Target, a fungal protein of the YjgF/Yer057p/UK114 family: MESPALDNQSNIPIAQPLASYSTARAVPITSGVQLLYISGTTARQPDGRIPPFDTNCDGSLSAAFIQTGIILEKIESTIRQFSSGTYGLEALVDLTIFVLNLDRDYVEVNKAYNQVIAEAFHDKGCPLPARTCVQVSAMPPDERSLVEIKGLARLGQI

Starting nanobody (VHH): EVQLVESGGGLVQPGGSLRLSCAASGSISFFFGMAWYRQAPGKGRELVAGIGLSGSTNYADSVKGRFTISRDNAKNTLYLQMNSLRPEDTAVYYCAFTYSVGRRESDMQYWGQGTLVTVSS

Backbone model:
């Protein structure tokens, strides 16, 4: 069975899946329009390390803020890859945000999320995505992953 | 208000090197995305390289292997190391920053004034 053709040369490197799943899977729904199911994404890097690596910025930025921004960057890259650069985060329809410690991190997760999503959707004429944000007791690979985001995007116009 | 100032441009011979810098000042929040664009005379502005917070990078095909983008988050400063320069690299180089994470020109919110790089004998 043939793998879909992807433009690998313009992509930001993304860590390999930890099990037998796709980073994202596109499903055609009508001519020129696809749904993109985006697997739960953490800030884990291709070398297996999980940011932040270094707090060069006086240490005032929380790890959850940083990880949320990096996750959204990876989701942006995935959407761009599957749409040949046509779409970014503005194609998101739905997001589920998993947080390891919601009491501690919810404010900072929202701060990064709101900043990134507000700018990504600004002047695009698209409704903001539906969203769920909940606490979980653990996320792979270990407790350094503070945030995970699963997404659904629509590629193309109906 | 955020202000971006590029420096390090100039005249260089083919095969030479330059290092561009872009410093941000003013009322600053945190920038996830930073990028270099360039515009040659009579041409449209094009992406040269982008960099995210984790150090993830993307490059235009024409500069891969020759240019290196980097950032210093503590100083809100962006760099471009340009090696093996060619006459076709001659352009005005602009830094661009965004609070979001997109890499398209339309995703960029703040732009520098530009610094001229001329590659000729």
């Amino acid at each position: 069975m043939e793998s879909p053709a992807l433009d690998n040369q313009s992509n930001i490197p993304i860590a390999q899946p930890l099990a037998s799943y796709s980073t994202a899977r596109a499903v055609p729904i009508t001519s020129g329009v696809q749904l993109l199911y985006i697997s739960g994404t953490t800030a884990r890097q291709p070398d297996g390390r999980i940011p932040p690596f270094d707090t060069n910025c006086d240490g005032s930025l929380s790890a959850a803020f940083i990880q949320t921004g990096i996750i959204l960057e990876k989701i942006e890259s995935t959407i761009r890859q599957f749409s040949s650069g046509t779409y970014g985060l503005e194609a998101l329809v739905d997001l589920t945000i998993f947080v390891l410690n919601l009491d501690r991190d919810y404010v900072e997760v929202n701060k990064a999320y709101n900043q990134v999503i507000a700018e990504a959707f600004h002047d695009k004429g698209c409704p903001l995505p539906a969203r769920t944000c909940v606490q979980v007791s653990a996320m792979p690979p270990d407790e350094r992953s503070l945030v995970e985001i699963k997404g659904l995007a629509r590629l193309g116009q109906i | 208000e955020v202000q971006l100032v590029e420096s390090g441009g100039g005249l260089v011979q083919p095969g030479g090197s330059l290092r561009l810098s872009c410093a941000a000042s003013g009322s600053i929040s945190f920038f996830f995305g930073m990028a270099w664009y360039r515009q040659a005379p009579g041409k449209g502005r094009e992406l040269v390289a982008g960099i995210g917070l984790s150090g993830s990078t993307n490059y235009a095909d024409s500069v891969k292997g020759r240019f290196t983008i980097s950032r210093d988050n503590a100083k809100n400063t962006l760099y471009l190391q340009m090696n093996s320069l060619r006459p076709e690299d001659t352009a005005v180089y602009y830094c661009a920053f965004t609070y979001s994470v997109g890499r398209r020109e339309s995703d960029m919110q703040y732009w520098g004034q530009g610094t001229l790089v001329t590659v000729s004998s």

The site is mostly helical. On the target, Phe65, Ile66, Ile70 and Val116 offer nonpolar surface alongside the charged Glu73, Arg80, Glu90, Glu119 and Lys124, and the nanobody approaches with all three CDR loops. Residues are numbered sequentially along each chain, not by an antibody scheme. All structures and changes in binding described here are computed from modelled interfaces, and none is measured.

The first variant changes serine 100 to glycine and arginine 103 to leucine, and it is a far better predicted binder. Ser100 hydrogen-bonds to the backbone of target Val116 and rests against Glu119, whereas glycine only grazes them. Arg103 has a salt bridge to target Glu73, while leucine finds no lasting partner. Elsewhere, the backbone of binder Leu53 gains a hydrogen bond to Glu73. The lost contacts hardly explain a gain, though glycine may let CDR3 settle more comfortably. Both swaps enter the working design.

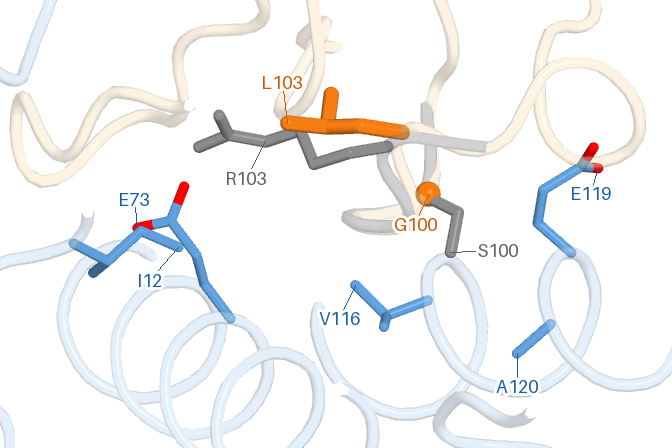
Arginine 103 to leucine and serine 100 to glycine near target Glu73, Val116 and Glu119, with old side chains gray, new ones orange and target residues blue. Throughout, dashed lines are the polar contacts of just the one model drawn; a bond that most other predictions lack is treated as absent in the text.

Next come asparagine 58 to aspartate, threonine 98 to serine and glutamine 109 to histidine. The variant falls far behind in the prediction and has no reliable pose. Asn58 and Thr98 only brush the target, but Gln109 lies against target Glu119 and hydrogen-bonds to it. A stiffer histidine may not reproduce that fit. The working design stays unchanged.

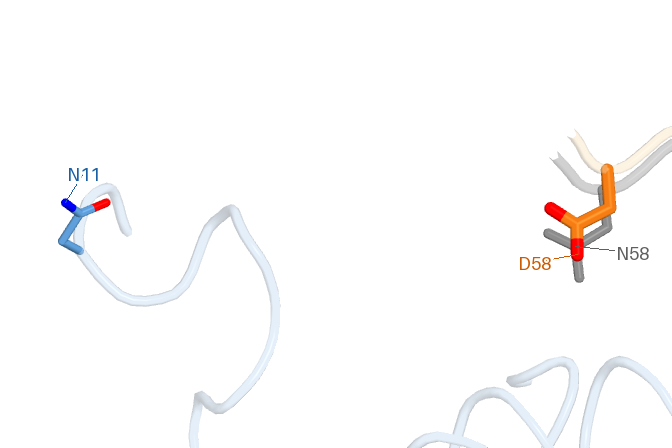
Asparagine 58 to aspartate beside target Asn11.

Phenylalanine 30 to glycine, with glycine 100 to serine, is predicted to diminish binding sharply. Position 30 keeps its backbone hydrogen bond to target Gln115 but loses the ring that covers Leu61 and Phe65, and binder Phe32 slips off Gln115. Ser100 regains its bond to the target's Val116 backbone, without rescuing the variant. Uncovering the nonpolar patch is a plausible cost, although the serine may contribute. Neither swap is kept.

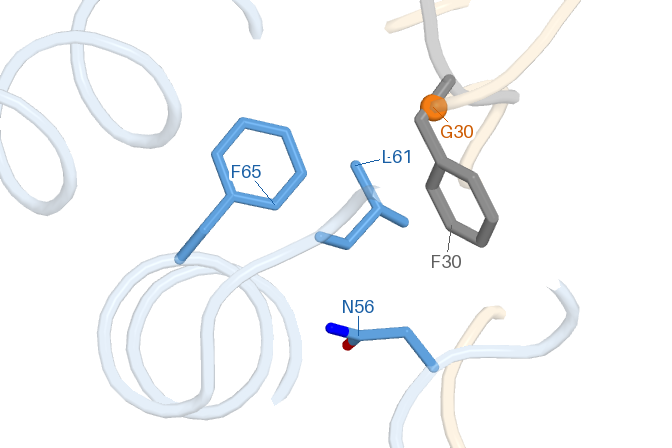
Phenylalanine 30 to glycine near target Leu61 and Phe65.

With serine 54 to tyrosine and glutamine 109 to asparagine, the modelled interface deteriorates greatly. Ser54 hydrogen-bonds to target Glu73 through both backbone and side chain. Tyrosine keeps the contact with target Ile70 and reaches Pro51, Pro52 and Phe53, bonding to the last one's backbone, but gives up Glu73. The shorter Asn109 still bonds to target Glu119 without packing against it. The new aromatic contacts apparently cannot repay these losses, and the pair is dropped.

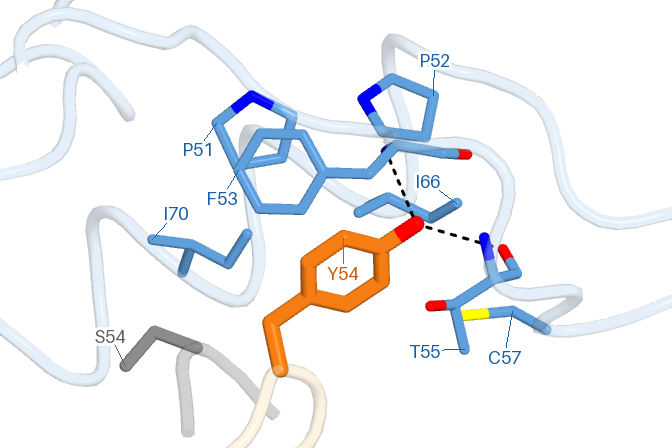
Serine 54 to tyrosine among target Pro51, Pro52, Phe53 and Ile70.

A variant combining serine 54 to asparagine, threonine 98 to serine and arginine 104 to tyrosine is predicted to bind much worse. Its placement is uncertain, so only the old contacts offer clues. Besides Ser54's bonds to target Glu73, it puts at risk Arg104's salt bridge to target Glu90 and hydrogen bond to the Thr86 backbone. Tyrosine removes a positive charge close to target Arg80 and Lys124, but cannot form the bridge. The working design stands.

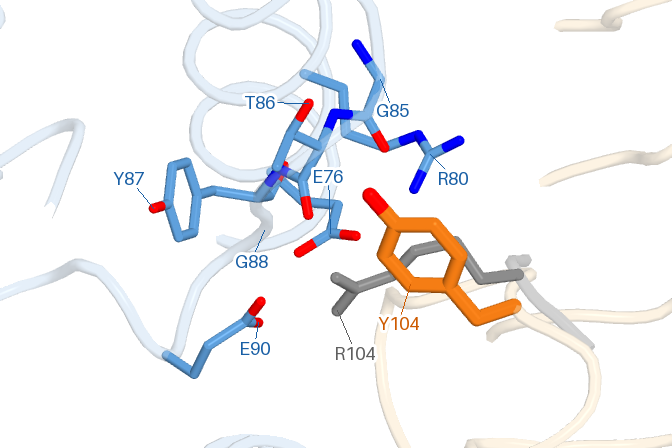
Arginine 104 to tyrosine, laid onto the working design's pose, near target Arg80, Thr86 and Glu90.

Changing phenylalanine 30 to tryptophan, phenylalanine 32 to leucine and threonine 98 to serine gives a far poorer predicted binder, with no dependable pose. In the working design, Phe30 covers target Leu61 and Phe65, while Phe32 lies across Phe65, Gly69, Gln115 and Val116. The replacements are still hydrophobic, so shape may matter as much as oiliness here. All three swaps are discarded.

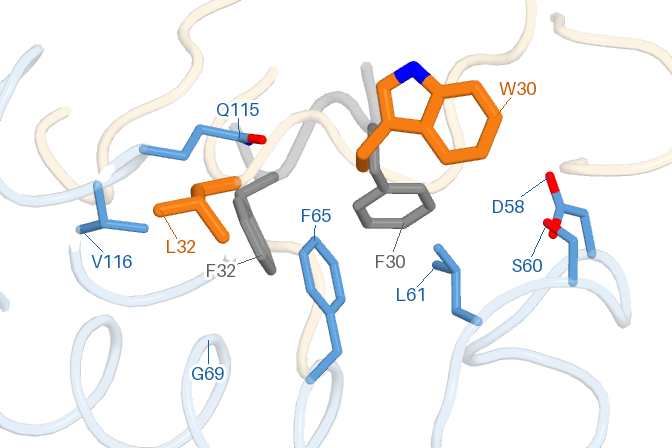
Phenylalanine 30 to tryptophan and phenylalanine 32 to leucine, overlaid on the working design's pose, near target Leu61, Phe65 and Val116.

The next variant carries phenylalanine 30 to valine, phenylalanine 32 to tyrosine and glycine 100 to serine. It comes out far behind in the prediction, and the model cannot place it with confidence. Valine has less reach toward target Leu61 and Phe65, tyrosine brings a hydroxyl to a largely nonpolar contact, and serine restricts the CDR3 backbone more than glycine does. Any of these could hurt, and none is retained.

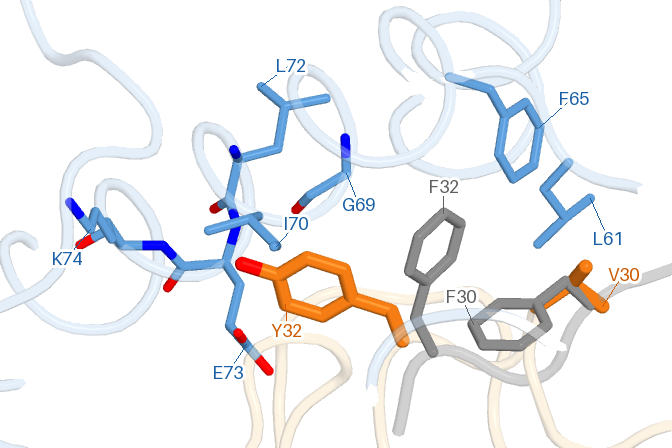
Phenylalanine 32 to tyrosine and phenylalanine 30 to valine, laid onto the working design's pose, near target Leu61, Phe65 and Gly69.

Phenylalanine 30 to tryptophan is now paired with serine 54 to asparagine. Predicted binding drops steeply, and no convincing pose emerges. Both swaps enlarge a residue already in contact, one against target Leu61 and Phe65, the other against Ile70 and Glu73. Thr98 is intact this time, so its swap is not needed for such a decline. The working design is unchanged.

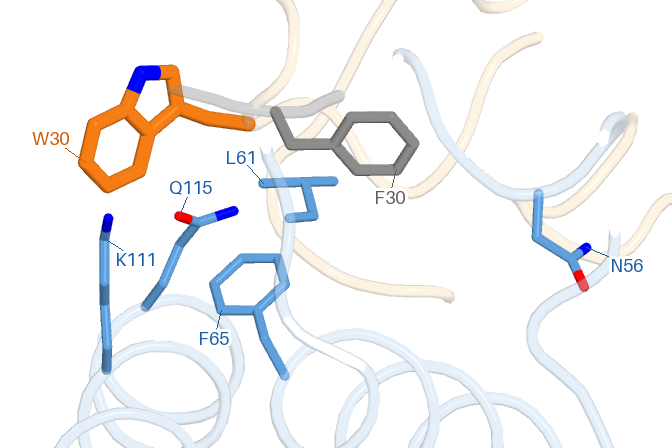
Phenylalanine 30 to tryptophan, superimposed on the working design's pose, near target Leu61, Phe65 and Gln115.

Serine 54 to asparagine, tyrosine 59 to asparagine and arginine 104 to histidine together make a much poorer predicted binder that lacks a settled pose. Tyr59 has no persistent contact with the target. Histidine is shorter than arginine and mostly neutral, so it is unlikely to preserve the salt bridge to target Glu90. Because Asn54 recurs, the swap at 104 cannot be blamed alone. The variant is set aside.

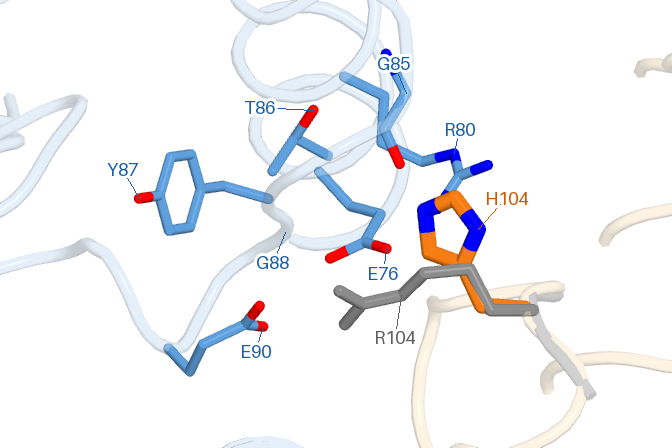
Arginine 104 to histidine, laid onto the working design's pose, near target Glu76, Arg80 and Glu90.

With serine 29 to glycine, leucine 53 to arginine and leucine 103 to isoleucine, the nanobody is predicted to bind far worse, and its position is unresolved. Ser29 donates or accepts a hydrogen bond at target Gln115, and glycine has no hydroxyl to offer. Leu53 sits against target Asn56 and Ile70, where a long, charged arginine may fit badly. Leu103 has no stable contact to lose. These swaps are not carried forward.

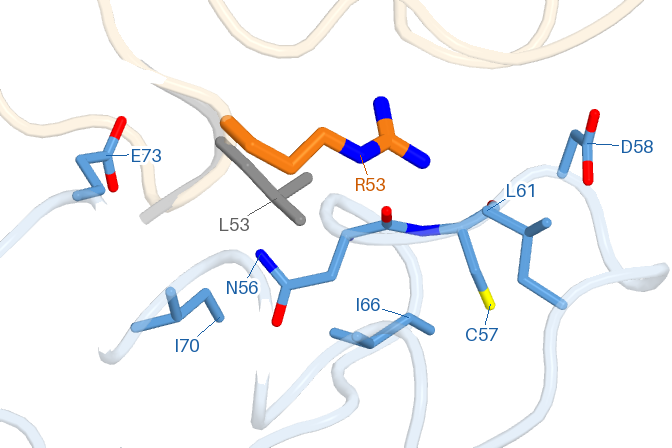
Leucine 53 to arginine, overlaid on the working design's pose, near target Asn56, Ile70 and Glu73.

Glycine 100 to glutamate and glycine 102 to valine are predicted to diminish binding greatly, leaving no trustworthy pose. Gly100 just skims target Val116 and Glu119, and Gly102 skims Glu76. Glutamate would put negative charge near Glu119, and branched valine could crowd or stiffen the loop. The working design keeps both glycines.

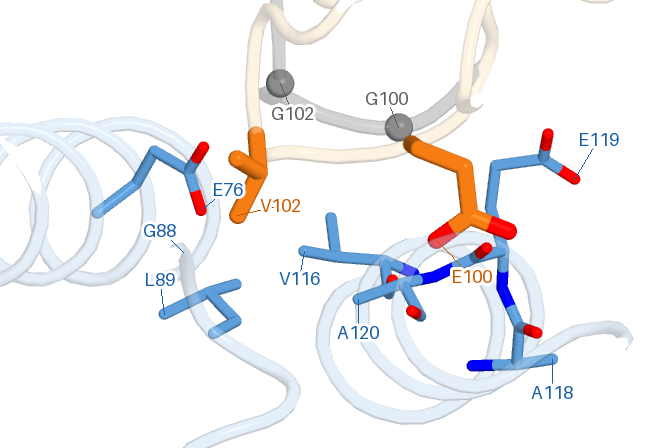
Glycine 102 to valine and glycine 100 to glutamate, laid onto the working design's pose, near target Glu76, Val116 and Glu119.

For leucine 53 to phenylalanine with glycine 100 to tyrosine, the modelled interface deteriorates severely and the docking becomes uncertain. Leu53 lies against target Ile70, with backbone bonds to Asn56 and Glu73, while Gly100 is close to Val116. Rings at these positions may need more room than the surface allows. Both swaps are left behind.

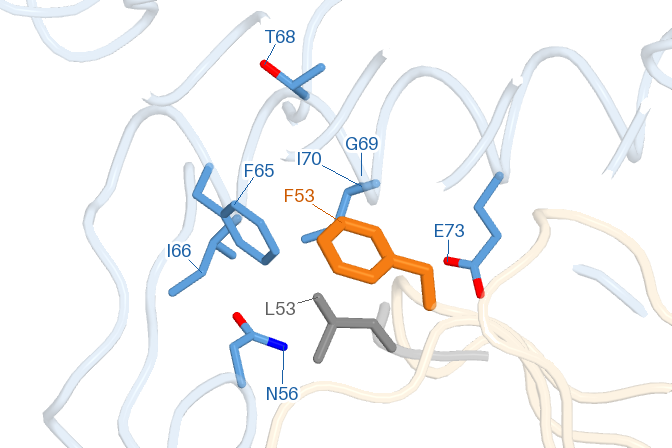
Leucine 53 to phenylalanine, superimposed on the working design's pose, near target Asn56, Ile66 and Ile70.

Another variant brings glycine 52 to leucine, leucine 53 to isoleucine and glycine 102 to serine, and it comes out ahead in the prediction. Leu52 rests on target Glu73, which glycine hardly reached. Ile53 trades the Asn56 contact and both backbone bonds for packing along target Gly69, Ile70 and Glu73. Ser102 adds a hydrogen bond to target Arg80.

Nearby, binder Ser29 now bonds to target Asp58, binder Phe32 reaches target Ala112, and binder Asp107 no longer sits close to the like-charged target Glu76. A closer fit along the helix and better polar pairing probably both help, though no single swap can take the credit. All three join the working design.

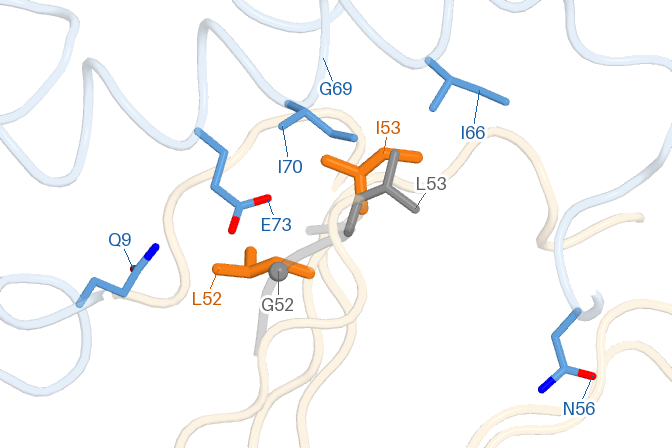
Leucine 53 to isoleucine and glycine 52 to leucine beside target Gly69, Ile70 and Glu73.

On this new background, phenylalanine 32 to tyrosine and aspartate 107 to glutamate yield a far poorer predicted binder with no reliable placement. Phe32 spans target Phe65, Gly69, Ala112, Gln115 and Val116, where an added hydroxyl may be hard to accommodate. Glutamate keeps Asp107's charge, but its extra length could disturb the salt bridge to target Lys124. Conservative as they look, both are dropped.

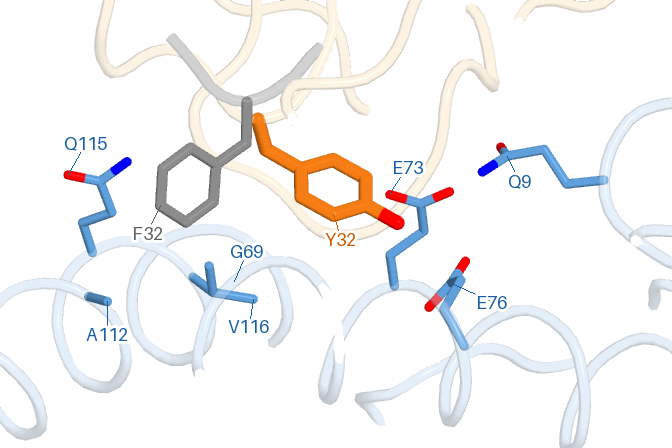
Phenylalanine 32 to tyrosine, laid onto the working design's pose, near target Gly69, Ala112 and Val116.

Serine 29 to lysine, together with glycine 100 to glutamate, is predicted to bind much worse, and the pose is again in doubt. Lysine could in principle pair with target Asp58, but it is far longer than the serine that bonds there. Glu100 once more brings an acid toward target Glu119, making it a reasonable suspect. The working design remains as it is.

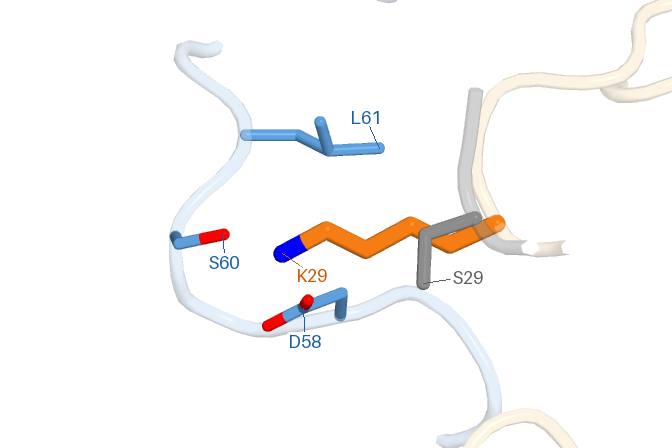
Serine 29 to lysine, overlaid on the working design's pose, near target Asp58, Ser60 and Leu61.

Valine 101 to alanine, arginine 104 to lysine and aspartate 107 to asparagine put the nanobody far behind in the prediction, without a credible pose. Val101 nestles among target Leu72, Glu73, Glu76, Leu89 and Val116, a space alanine would fill less well. Arg104 now bridges to both target Glu76 and Glu90, which lysine's single amine may not manage. Asparagine forfeits the charge that pairs with target Lys124. None is adopted.

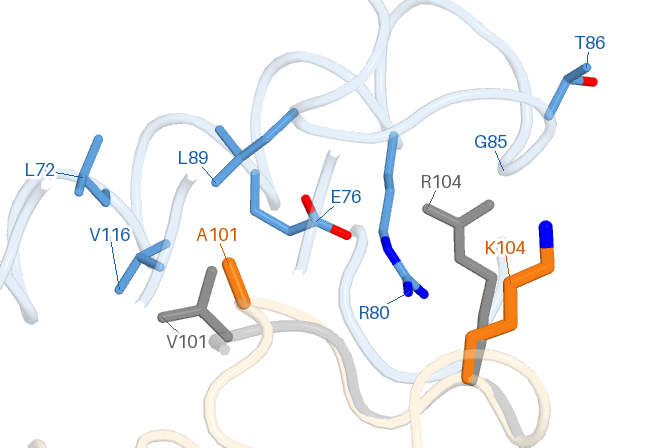
Valine 101 to alanine and arginine 104 to lysine, laid onto the working design's pose, near target Leu72, Glu76, Arg80 and Leu89.

With phenylalanine 30 to glycine, leucine 52 to glycine and asparagine 58 to aspartate, the modelled interface deteriorates. Gly30 retains the backbone bond to target Gln115 but abandons Leu61, Phe65 and Lys111. Gly52 scarcely meets target Glu73, and the binder's residue 58 shifts from target Asn8 to Gln9. A new backbone bond from binder Ile53 to Glu73 seems too little to offset the lost packing. The variant is not kept.

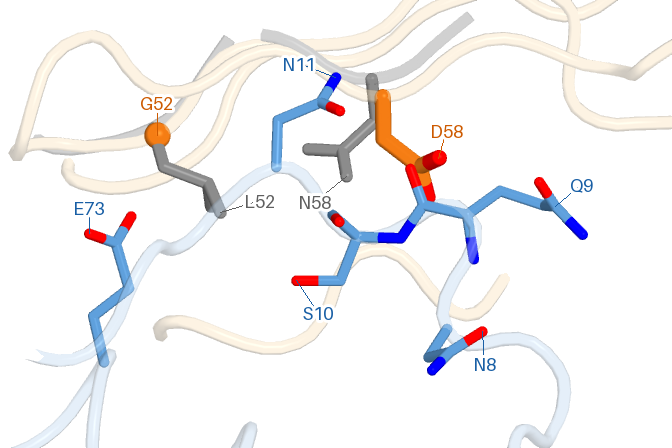
Asparagine 58 to aspartate and leucine 52 to glycine near target Asn8, Gln9 and Glu73.

Phenylalanine 32 to asparagine and serine 102 to phenylalanine are predicted to diminish binding heavily, and the complex has no clear pose. Asparagine puts a small polar group where a ring covered target Phe65 and Val116. Phenylalanine cannot make serine's hydrogen bond to target Arg80 and adds bulk among charged residues. Neither enters the working design.

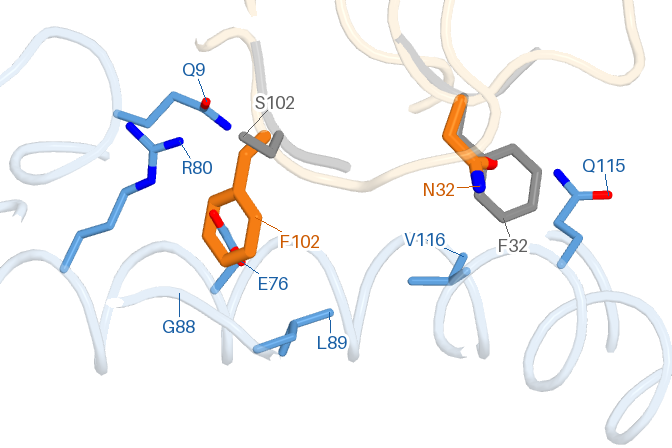
Phenylalanine 32 to asparagine and serine 102 to phenylalanine, superimposed on the working design's pose, near target Glu76, Arg80 and Val116.

The best design overall therefore carries Leu52, Ile53, Gly100, Ser102 and Leu103. It has a confidently modelled interface and is predicted to bind far better than the starting nanobody.

Final sequence: EVQLVESGGGLVQPGGSLRLSCAASGSISFFFGMAWYRQAPGKGRELVAGILISGSTNYADSVKGRFTISRDNAKNTLYLQMNSLRPEDTAVYYCAFTYGVSLRESDMQYWGQGTLVTVSS

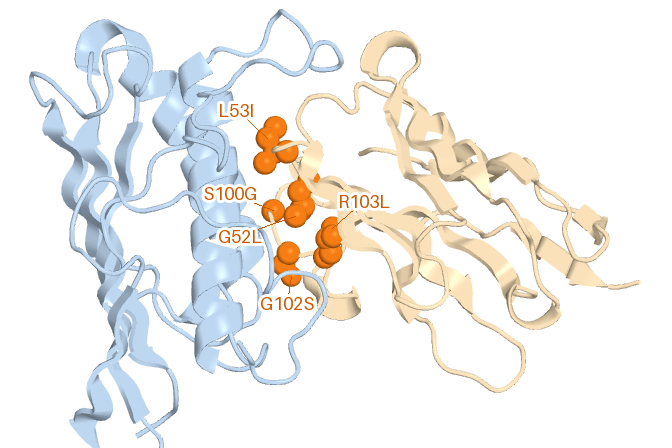
The whole final complex, with the target pale blue, the binder pale orange and side chains that differ from the start as orange spheres.

Since every variant combines swaps, what this target wants is inferred position by position. The predictions favor phenylalanines at binder positions 30 and 32, covering the target's Leu61, Phe65 and Val116, and a compact hydrophobic Val101 beside target Leu72 and Leu89. In CDR2 they favor aliphatic residues at 52 and 53 along the target helix, with a small Ser54 bonding to target Glu73. In CDR3 they favor glycine at 100 and accept leucine at 103, which ends up against target Gln9.

Around this core, the favored polar pairs are binder Ser29 with target Asp58, Ser102 with Arg80, Arg104 with Glu76 and Glu90, Asp107 with Lys124, and Gln109 with Glu119. The predictions disfavor variants that replace either phenylalanine, enlarge 54 or 100, put a ring or charge at 53, or alter the charged residues at 104 and 107, even with close chemical relatives.